The starting design is a 68-residue minibinder that lays two helices against a DUF2513 domain-containing protein from Xanthomonas. Every structure and outcome here comes from computation, and no affinity has been measured.

Target sequence: MKRDDDLIRTLLLNIEARHHGESLWGTDVSPIGANEATVGEHLRLLIDAGFIRGLSHSGIDTLHLVPGNFQIDGLKWEGHEFLNTIRSDEVWNKTKNKIKSIGGSVSTTIMAQVAAAISKSMLGLT

Starting binder: SLARLRRILKRFDKRYDKIEAKYKAAGGKATPEIQALYKQASKDLEEDFDALEAKVKRERAAEKKLNQ

Modelled complex:
């Protein structure tokens, strides 16, 4: 399944906005009209990248990709840092364009590193 | 090219951390020297990205020619 980078940002925003200390289900953070398998796959990517605190119940080799099988316990520190960086449309668009120009196939963790570098370069002091 | 990207990012992070340490040691003051260091690090990052992009474009053009 091809990664939808804008879905990544939307999921992080929804988790930030809707998590108030109690667990969420993946359905609670799914965008309206989003394909369930796609959302589930992206939730797994975010858990694997260490950006969200979450659990999918499975003892099997394959991930259960439906959002209803994911328990989400908020953003992790790295997830907050990544979201804060890409909250800027300018940083986000430059990040997506840079990734595309260099091959378009990098892990979510590498994408976050590119975003951080772009953000720091634009600020000049931080 | 993934390896090149990782190397570019790691080099930038190391430079940035050194400059940030100097910034903090100066009491959080962006002296002209510190400002110049940030600007040079940013310029070098852009040059590294541009070189990587150019390399990828050449490789894709060569692949497209071979597939004709």
């Amino acid at each position: 399944m091809k990664r939808d980078d804008d879905l990544i940002r939307t999921l992080l925003l929804n988790i930030e906005a809707r998590h108030h200390g109690e667990s969420l289900w993946g359905t609670d953070v799914s965008p309206i009209g989003a394909n369930e398998a796609t959302v589930g796959e992206h939730l797994r990517l975010l858990i694997d990248a260490g950006f969200i605190r979450g659990l999918s119940h499975s003892g099997i080799d394959t991930l259960h990709l439906v959002p209803g099988n994911f328990q989400i316990d908020g953003l992790k520190w790295e997830g907050h840092e990544f979201l804060n960086t890409i909250r800027s449309d300018e940083v986000w668009n430059k990040t997506k364009n840079k990734i595309k120009s260099i091959g378009g196939s990098v892990s979510t963790t590498i994408m976050a590193q590119v975003a951080a570098a772009i953000s720091k370069s634009m600020l000049g002091l931080t | 090219s993934l390896a090149r990207l990782r190397r570019i990012l790691k080099r930038f992070d190391k430079r940035y951390d050194k400059i940030e340490a100097k910034y903090k040691a100066a009491g959080g003051k962006a002296t002209p020297e510190i400002q110049a260091l940030y600007k040079q690090a940013s310029k070098d990052l852009e040059e590294d990205f541009d070189a990587l992009e150019a390399k990828v474009k050449r490789e894709r053009a060569a692949e497209k020619k071979l597939n004709q």

On the binder's first helix, Leu5, Arg6 and Leu9 cover a largely hydrophobic patch around target Ile110 and Val114, while Asp13 forms a salt bridge with target Lys120. The second helix runs from target Gly124 and Ser121 past Ala117 to Lys98 and Ile102.

Each variant is compared with the parent, the best design so far. Residues belong to the binder unless marked as the target's.

## Positions 20 and 42

Q: What do Glu20Ile and Ser42Gln do, one on each helix?

A: Predicted affinity increases, and this variant becomes the parent. Glu20 had no steady contact, whereas Ile20 packs on target Leu125, a natural hydrophobic partner. Gln42 preserves serine's hydrogen bond to the target Ser121 backbone. Tyr23 and Ala30 also engage the target's tail, Leu125 and Thr126, which may explain the gain.

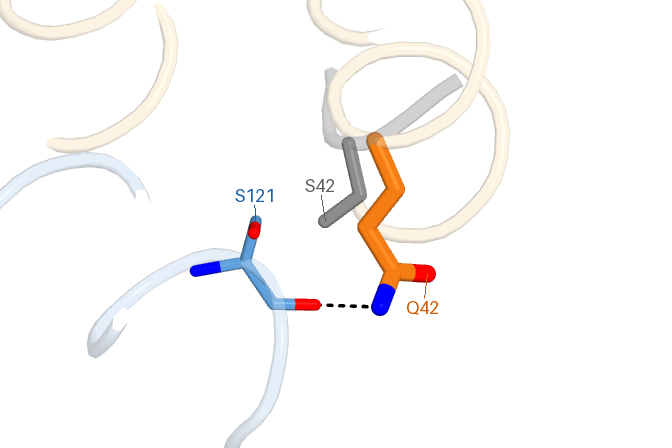
Ser42Gln beside target Ser121, with the old side chain gray, the new one orange and target residues blue. Here and below, any dashes link polar atoms that lie close in one sampled model; some don't hold up in repeat predictions, and the text doesn't count them.

## Positions 12 and 30

Q: How does Phe12Thr fare with Ala30Tyr, in the connecting loop?

A: Computed binding drops sharply, with no reliable placement of the binder. Phe12 had covered target Ala117, Lys120 and Ser121, and Ala30 sat against target Leu125 and Thr126. Tyrosine may crowd that tail, or threonine may weaken the first helix.

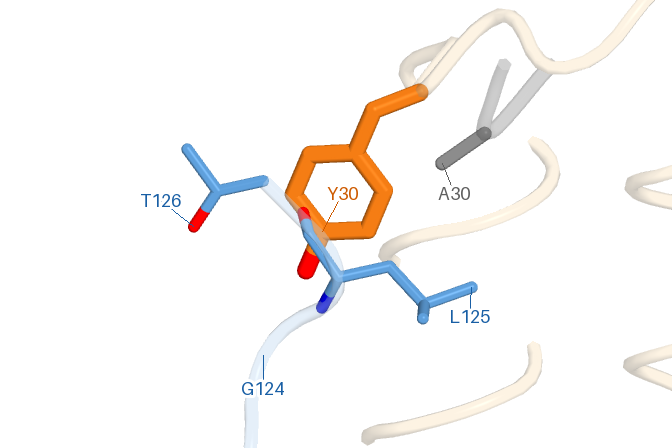
Ala30Tyr with target Gly124, Leu125 and Thr126.

## Positions 1 and 45

Q: What follows from Ser1Thr and Leu45Val?

A: This is expected to be a much weaker binder, and its pose is uncertain. Ser1, at the chain's tip, had no steady contact, so suspicion falls on Leu45, which packed on target Ala117. Valine is shorter and less comfortable in a helix.

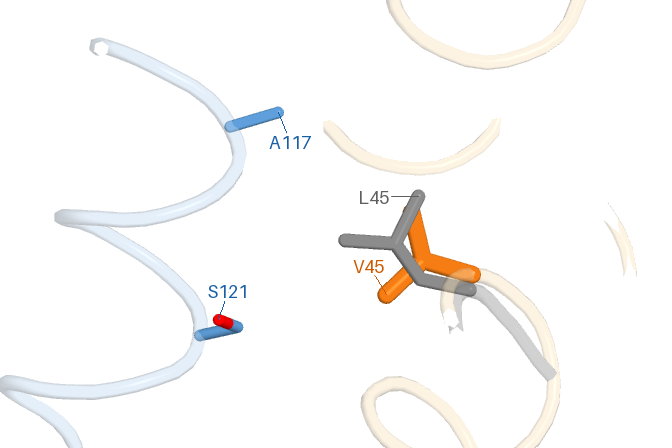
Leu45Val with target Ala117 and Ser121.

## Positions 5, 6 and 52

Q: What happens with Leu5Met, Arg6Trp and Leu52Phe?

A: Predicted affinity decreases greatly. Leu5 packed on target Ile102 and Val114, which methionine only grazes. Trp6 rests on target Gln113 instead of Ile110, while Phe52 stays on target Ile102. Extra bulk may spoil the fit, though no single substitution can be blamed.

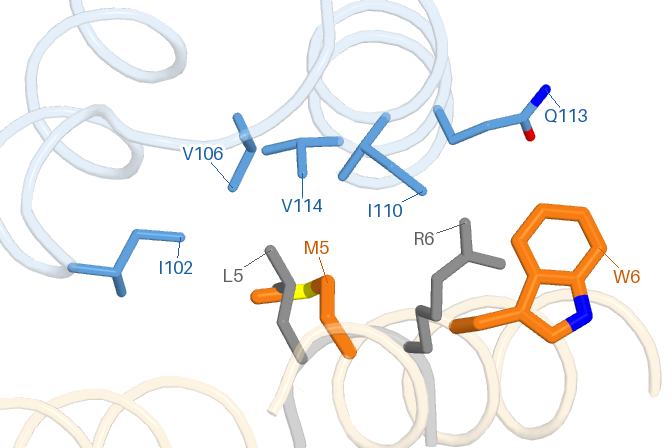
Leu5Met and Arg6Trp with target Ile102, Val106, Ile110, Gln113 and Val114.

## Positions 13 and 38

Q: What about Asp13Asn with Tyr38His?

A: The pair is expected to enhance affinity, and both enter the parent. Neutral Asn13 gives up the salt bridge to target Lys120. His38 keeps tyrosine's hydrogen bond to that lysine's backbone, but trades contacts with target Leu123, Gly124 and Leu125 for Ser121. These contacts do not explain the improvement.

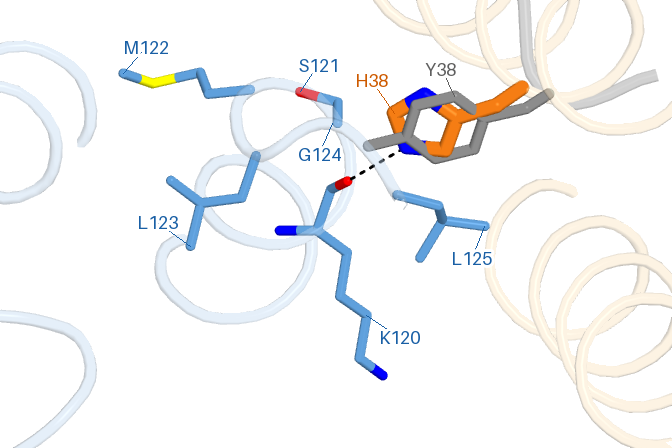
Tyr38His with the target stretch from Lys120 to Leu125.

## Positions 35, 48 and 60

Q: How do Gln35Arg, Asp48Thr and Arg60Lys, all on the second helix, play out?

A: Computed binding goes up, and all three carry forward. Arg35, like glutamine, only brushes target Leu125. Position 48 remains out of contact, and Lys60 loses arginine's faint touch on target Lys100 and Gly103.

The benefit may be indirect. Leu2 gains packing on target Val106, Leu5 on Ile110, and Arg6 hydrogen-bonds to target Thr109. Meanwhile Leu5 leaves target Val114, and Phe12 leaves the interface.

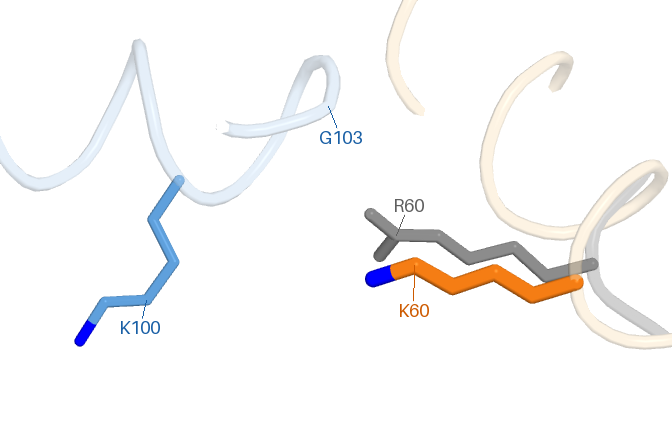
Arg60Lys with target Lys100 and Gly103.

## Positions 15 and 16

Q: What do the first-helix neighbors Arg15Glu and Tyr16Leu do?

A: They are expected to reduce affinity. Tyr16 packed on target Lys120 and Ser121 and hydrogen-bonded to the serine. Leucine, lacking a hydroxyl, simply packs on target Ala117 and Lys120. Position 15 reverses charge without steadily touching the target. Either could matter.

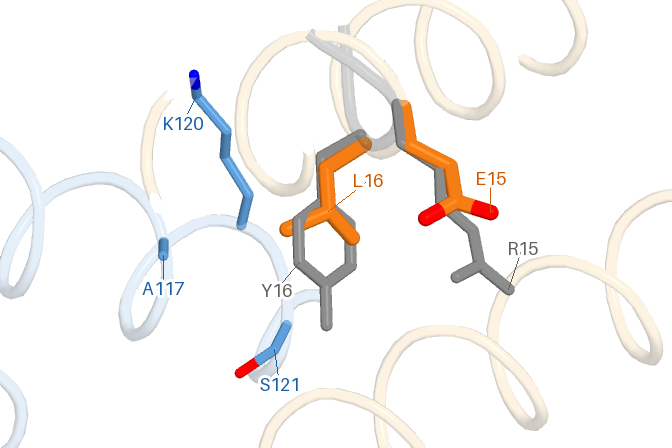
Tyr16Leu and Arg15Glu with target Ala117, Lys120 and Ser121.

## Positions 11 and 16

Q: And Tyr16Leu paired with Arg11Ser?

A: Predicted affinity is about unchanged, so the parent stays. Leu16 makes the same contacts as in the previous variant, and position 11 has no steady partner before or after. The tyrosine's hydrogen bond looks dispensable, casting suspicion on Arg15Glu for the earlier decline.

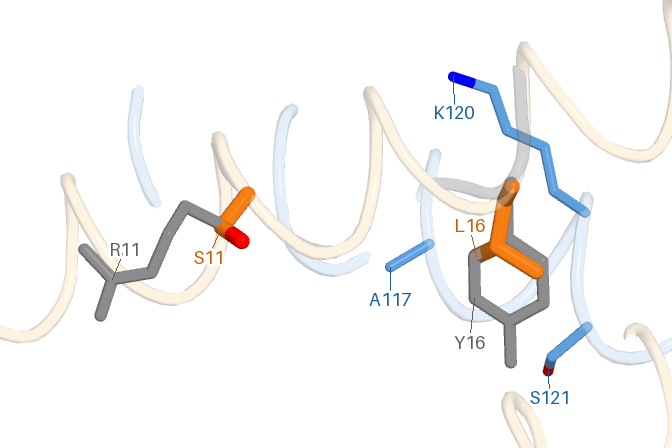
Tyr16Leu and Arg11Ser with target Ala117, Lys120 and Ser121.

## Positions 12 and 37

Q: What comes of Phe12Asn and Leu37Ala?

A: Computed binding holds roughly level, and neither is kept. Both original residues lack steady target contacts in this parent, which may explain the tolerance. Asn12 just grazes target Ala117, and Ala37 stays clear.

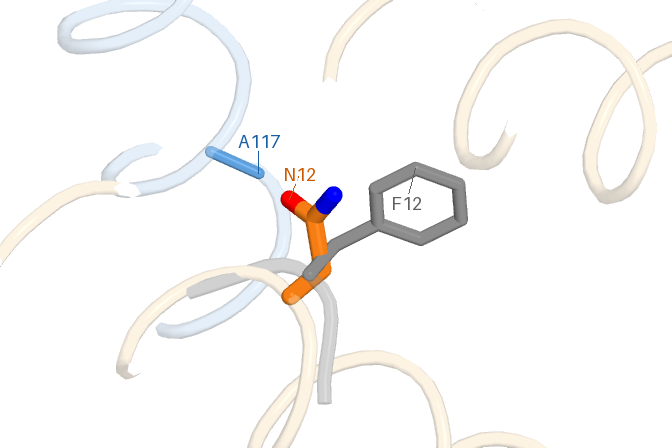
Phe12Asn beside target Ala117.

## Positions 6 and 20

Q: How does the first helix take Arg6Lys and Ile20Glu?

A: Predicted affinity falls steeply, and no dependable pose emerges. Arg6 hydrogen-bonded to target Thr109 and packed on Ile110; lysine keeps the charge but lacks arginine's broad hydrogen-bonding tip. Ile20 lay against target Lys120 and Leu123, a partly hydrophobic surface that glutamate may suit poorly.

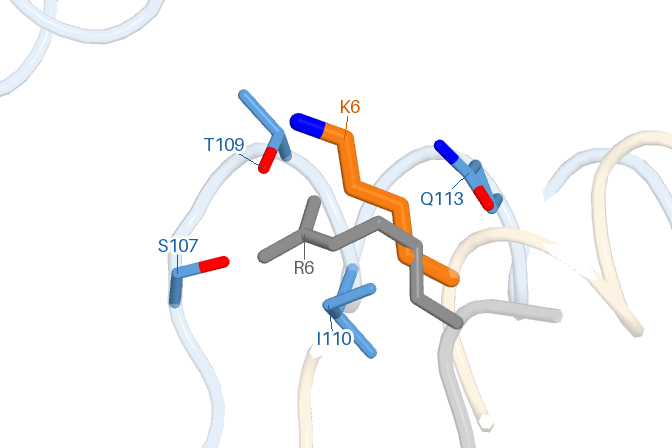
Arg6Lys with target Ser107, Thr109, Ile110 and Gln113.

## Positions 23 and 45

Q: What is the effect of Tyr23His with Leu45Gln?

A: The variant is expected to bind about as well as the parent, which remains in place. His23 still packs on target Leu125, and Gln45 on target Ala117. Considering the valine variant, position 45 may need reach or helix compatibility more than hydrophobicity.

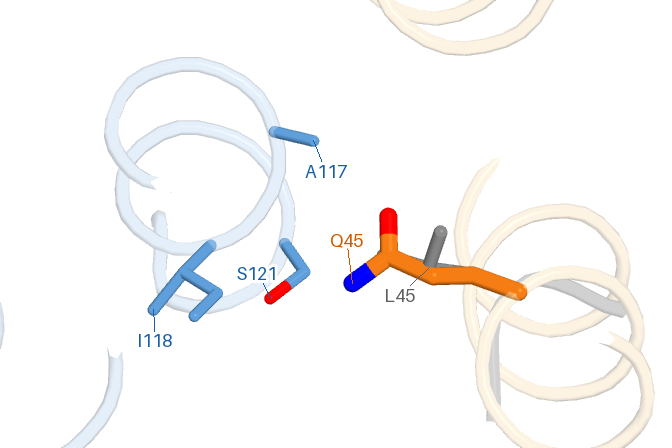
Leu45Gln with target Ala117, Ile118 and Ser121.

## Positions 17 and 52

Q: How do Asp17Tyr and Leu52Phe fare?

A: Computed binding goes down a long way. Asp17's salt bridge to target Lys120 becomes mere packing. Phe52 still meets target Ile102, but Leu2 and Leu5 lose target Ile110. Both Phe52 variants suffer badly, hinting that the ring displaces the first helix, though neither isolates it.

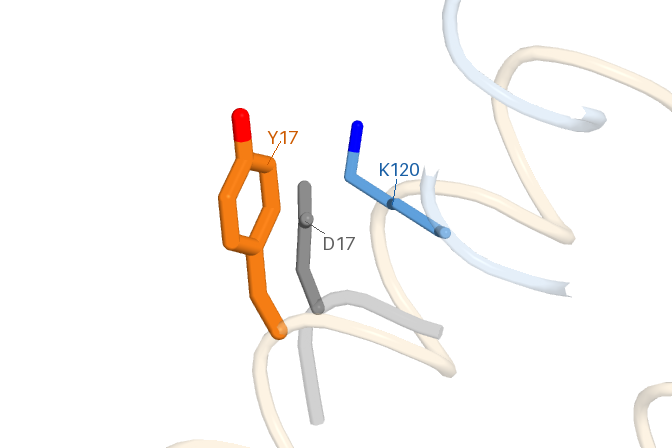
Asp17Tyr beside target Lys120.

## Positions 16, 18 and 62

Q: What happens when Tyr16Leu comes with Lys18Arg and Ala62Glu?

A: Predicted affinity hardly moves, and the parent stands. Leu16 again swaps target Ser121 for Ala117 while holding Lys120. Positions 18 and 62 make no steady contact either way. Leucine seems an adequate stand-in at 16.

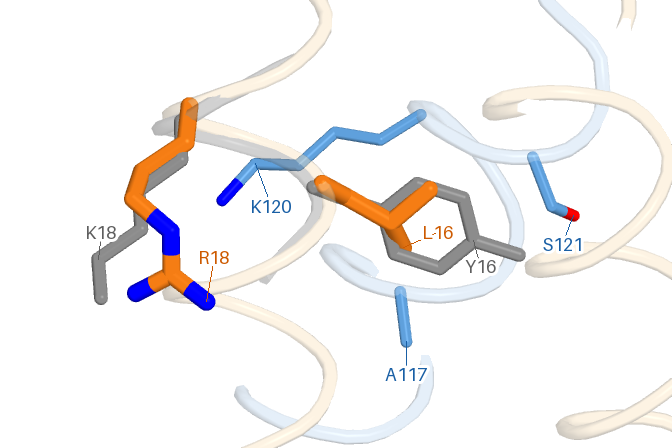
Tyr16Leu and Lys18Arg with target Ala117, Lys120 and Ser121.

## Positions 2 and 16

Q: What do Leu2Tyr and Tyr16Glu bring?

A: This is expected to be a weaker binder. Tyr2 retains packing on target Val106 and Ile110 and adds a hydrogen bond to the target Ser105 backbone, but Arg6 loses its bond to target Thr109. Glu16 drops target Ser121 and packs on Lys120 without forming a salt bridge, so its charge may go unrewarded.

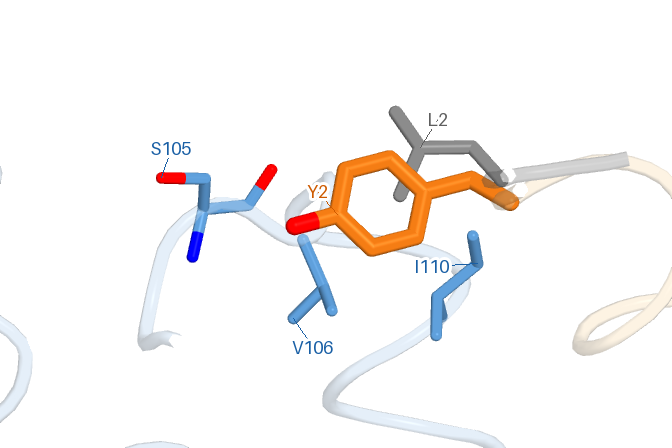
Leu2Tyr with target Ser105, Val106 and Ile110.

## Positions 6 and 19

Q: What results from Arg6His and Ile19Lys?

A: They are expected to reduce affinity severely, leaving the binder's placement in doubt. Ile19 only skimmed target Leu125, whereas Arg6 held target Thr109 and Ile110, which the shorter histidine may not reach. All three Arg6 replacements accompany large predicted losses, though always alongside other substitutions.

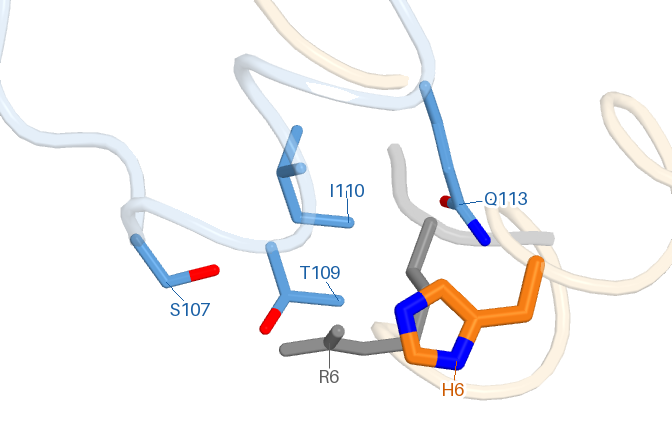
Arg6His with target Ser107, Thr109, Ile110 and Gln113.

## Positions 5 and 53

Q: How do Leu5Val and Glu53Gln turn out?

A: Predicted affinity decreases. The shorter Val5 barely reaches target Ile110, where leucine packed. Gln53 still rests on target Ser101 but removes a negative charge near target Lys98. Lost packing is a plausible cause, though charge may contribute.

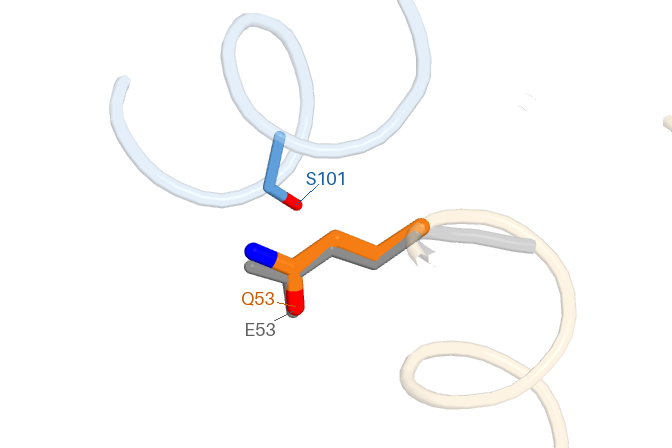
Glu53Gln beside target Ser101.

## What this target wants

The best design combines Asp13Asn, Glu20Ile, Gln35Arg, Tyr38His, Ser42Gln, Asp48Thr and Arg60Lys. It is expected to be a much stronger binder than the start, and its modelled interface is confident.

Final binder: SLARLRRILKRFNKRYDKIIAKYKAAGGKATPEIRALHKQAQKDLEETFDALEAKVKREKAAEKKLNQ

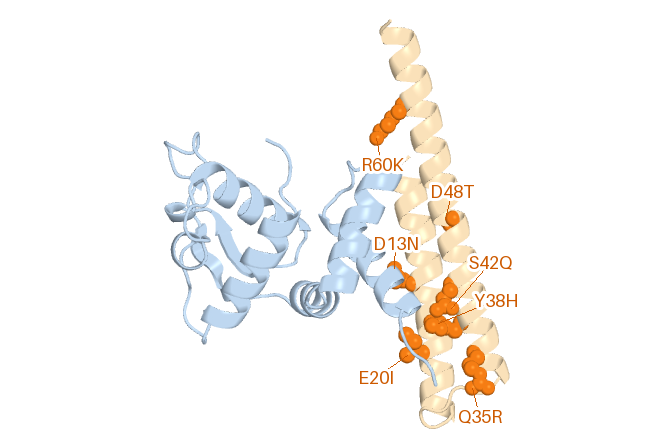
The final complex, with the target pale blue, the binder pale orange and side chains that differ from the start as orange spheres.

The predictions favor leucines at 2, 5, 9 and 52 across the target's hydrophobic stretch from Ile102 to Val114, with Arg6 reaching target Thr109 and Ile110.

Around target Lys120 and Ser121, they favor polar partners: Asp17 for the salt bridge, and Asn13, His38 and Gln42 for hydrogen bonds to the target backbone. In the final model, Asn13 bonds to target Gln113, Ala117 and Lys120. The target's tail is best matched by hydrophobic Ile20, a ring at 23 and small Ala30. Position 16 accepts tyrosine or leucine, and 45 leucine or glutamine.

Since substitutions always came in groups, the cautions are inferences. The predictions argue against replacing Arg6 or Asp17, valine at 5 or 45, aromatic bulk at 30 or 52, and glutamate at 15, 16 or 20.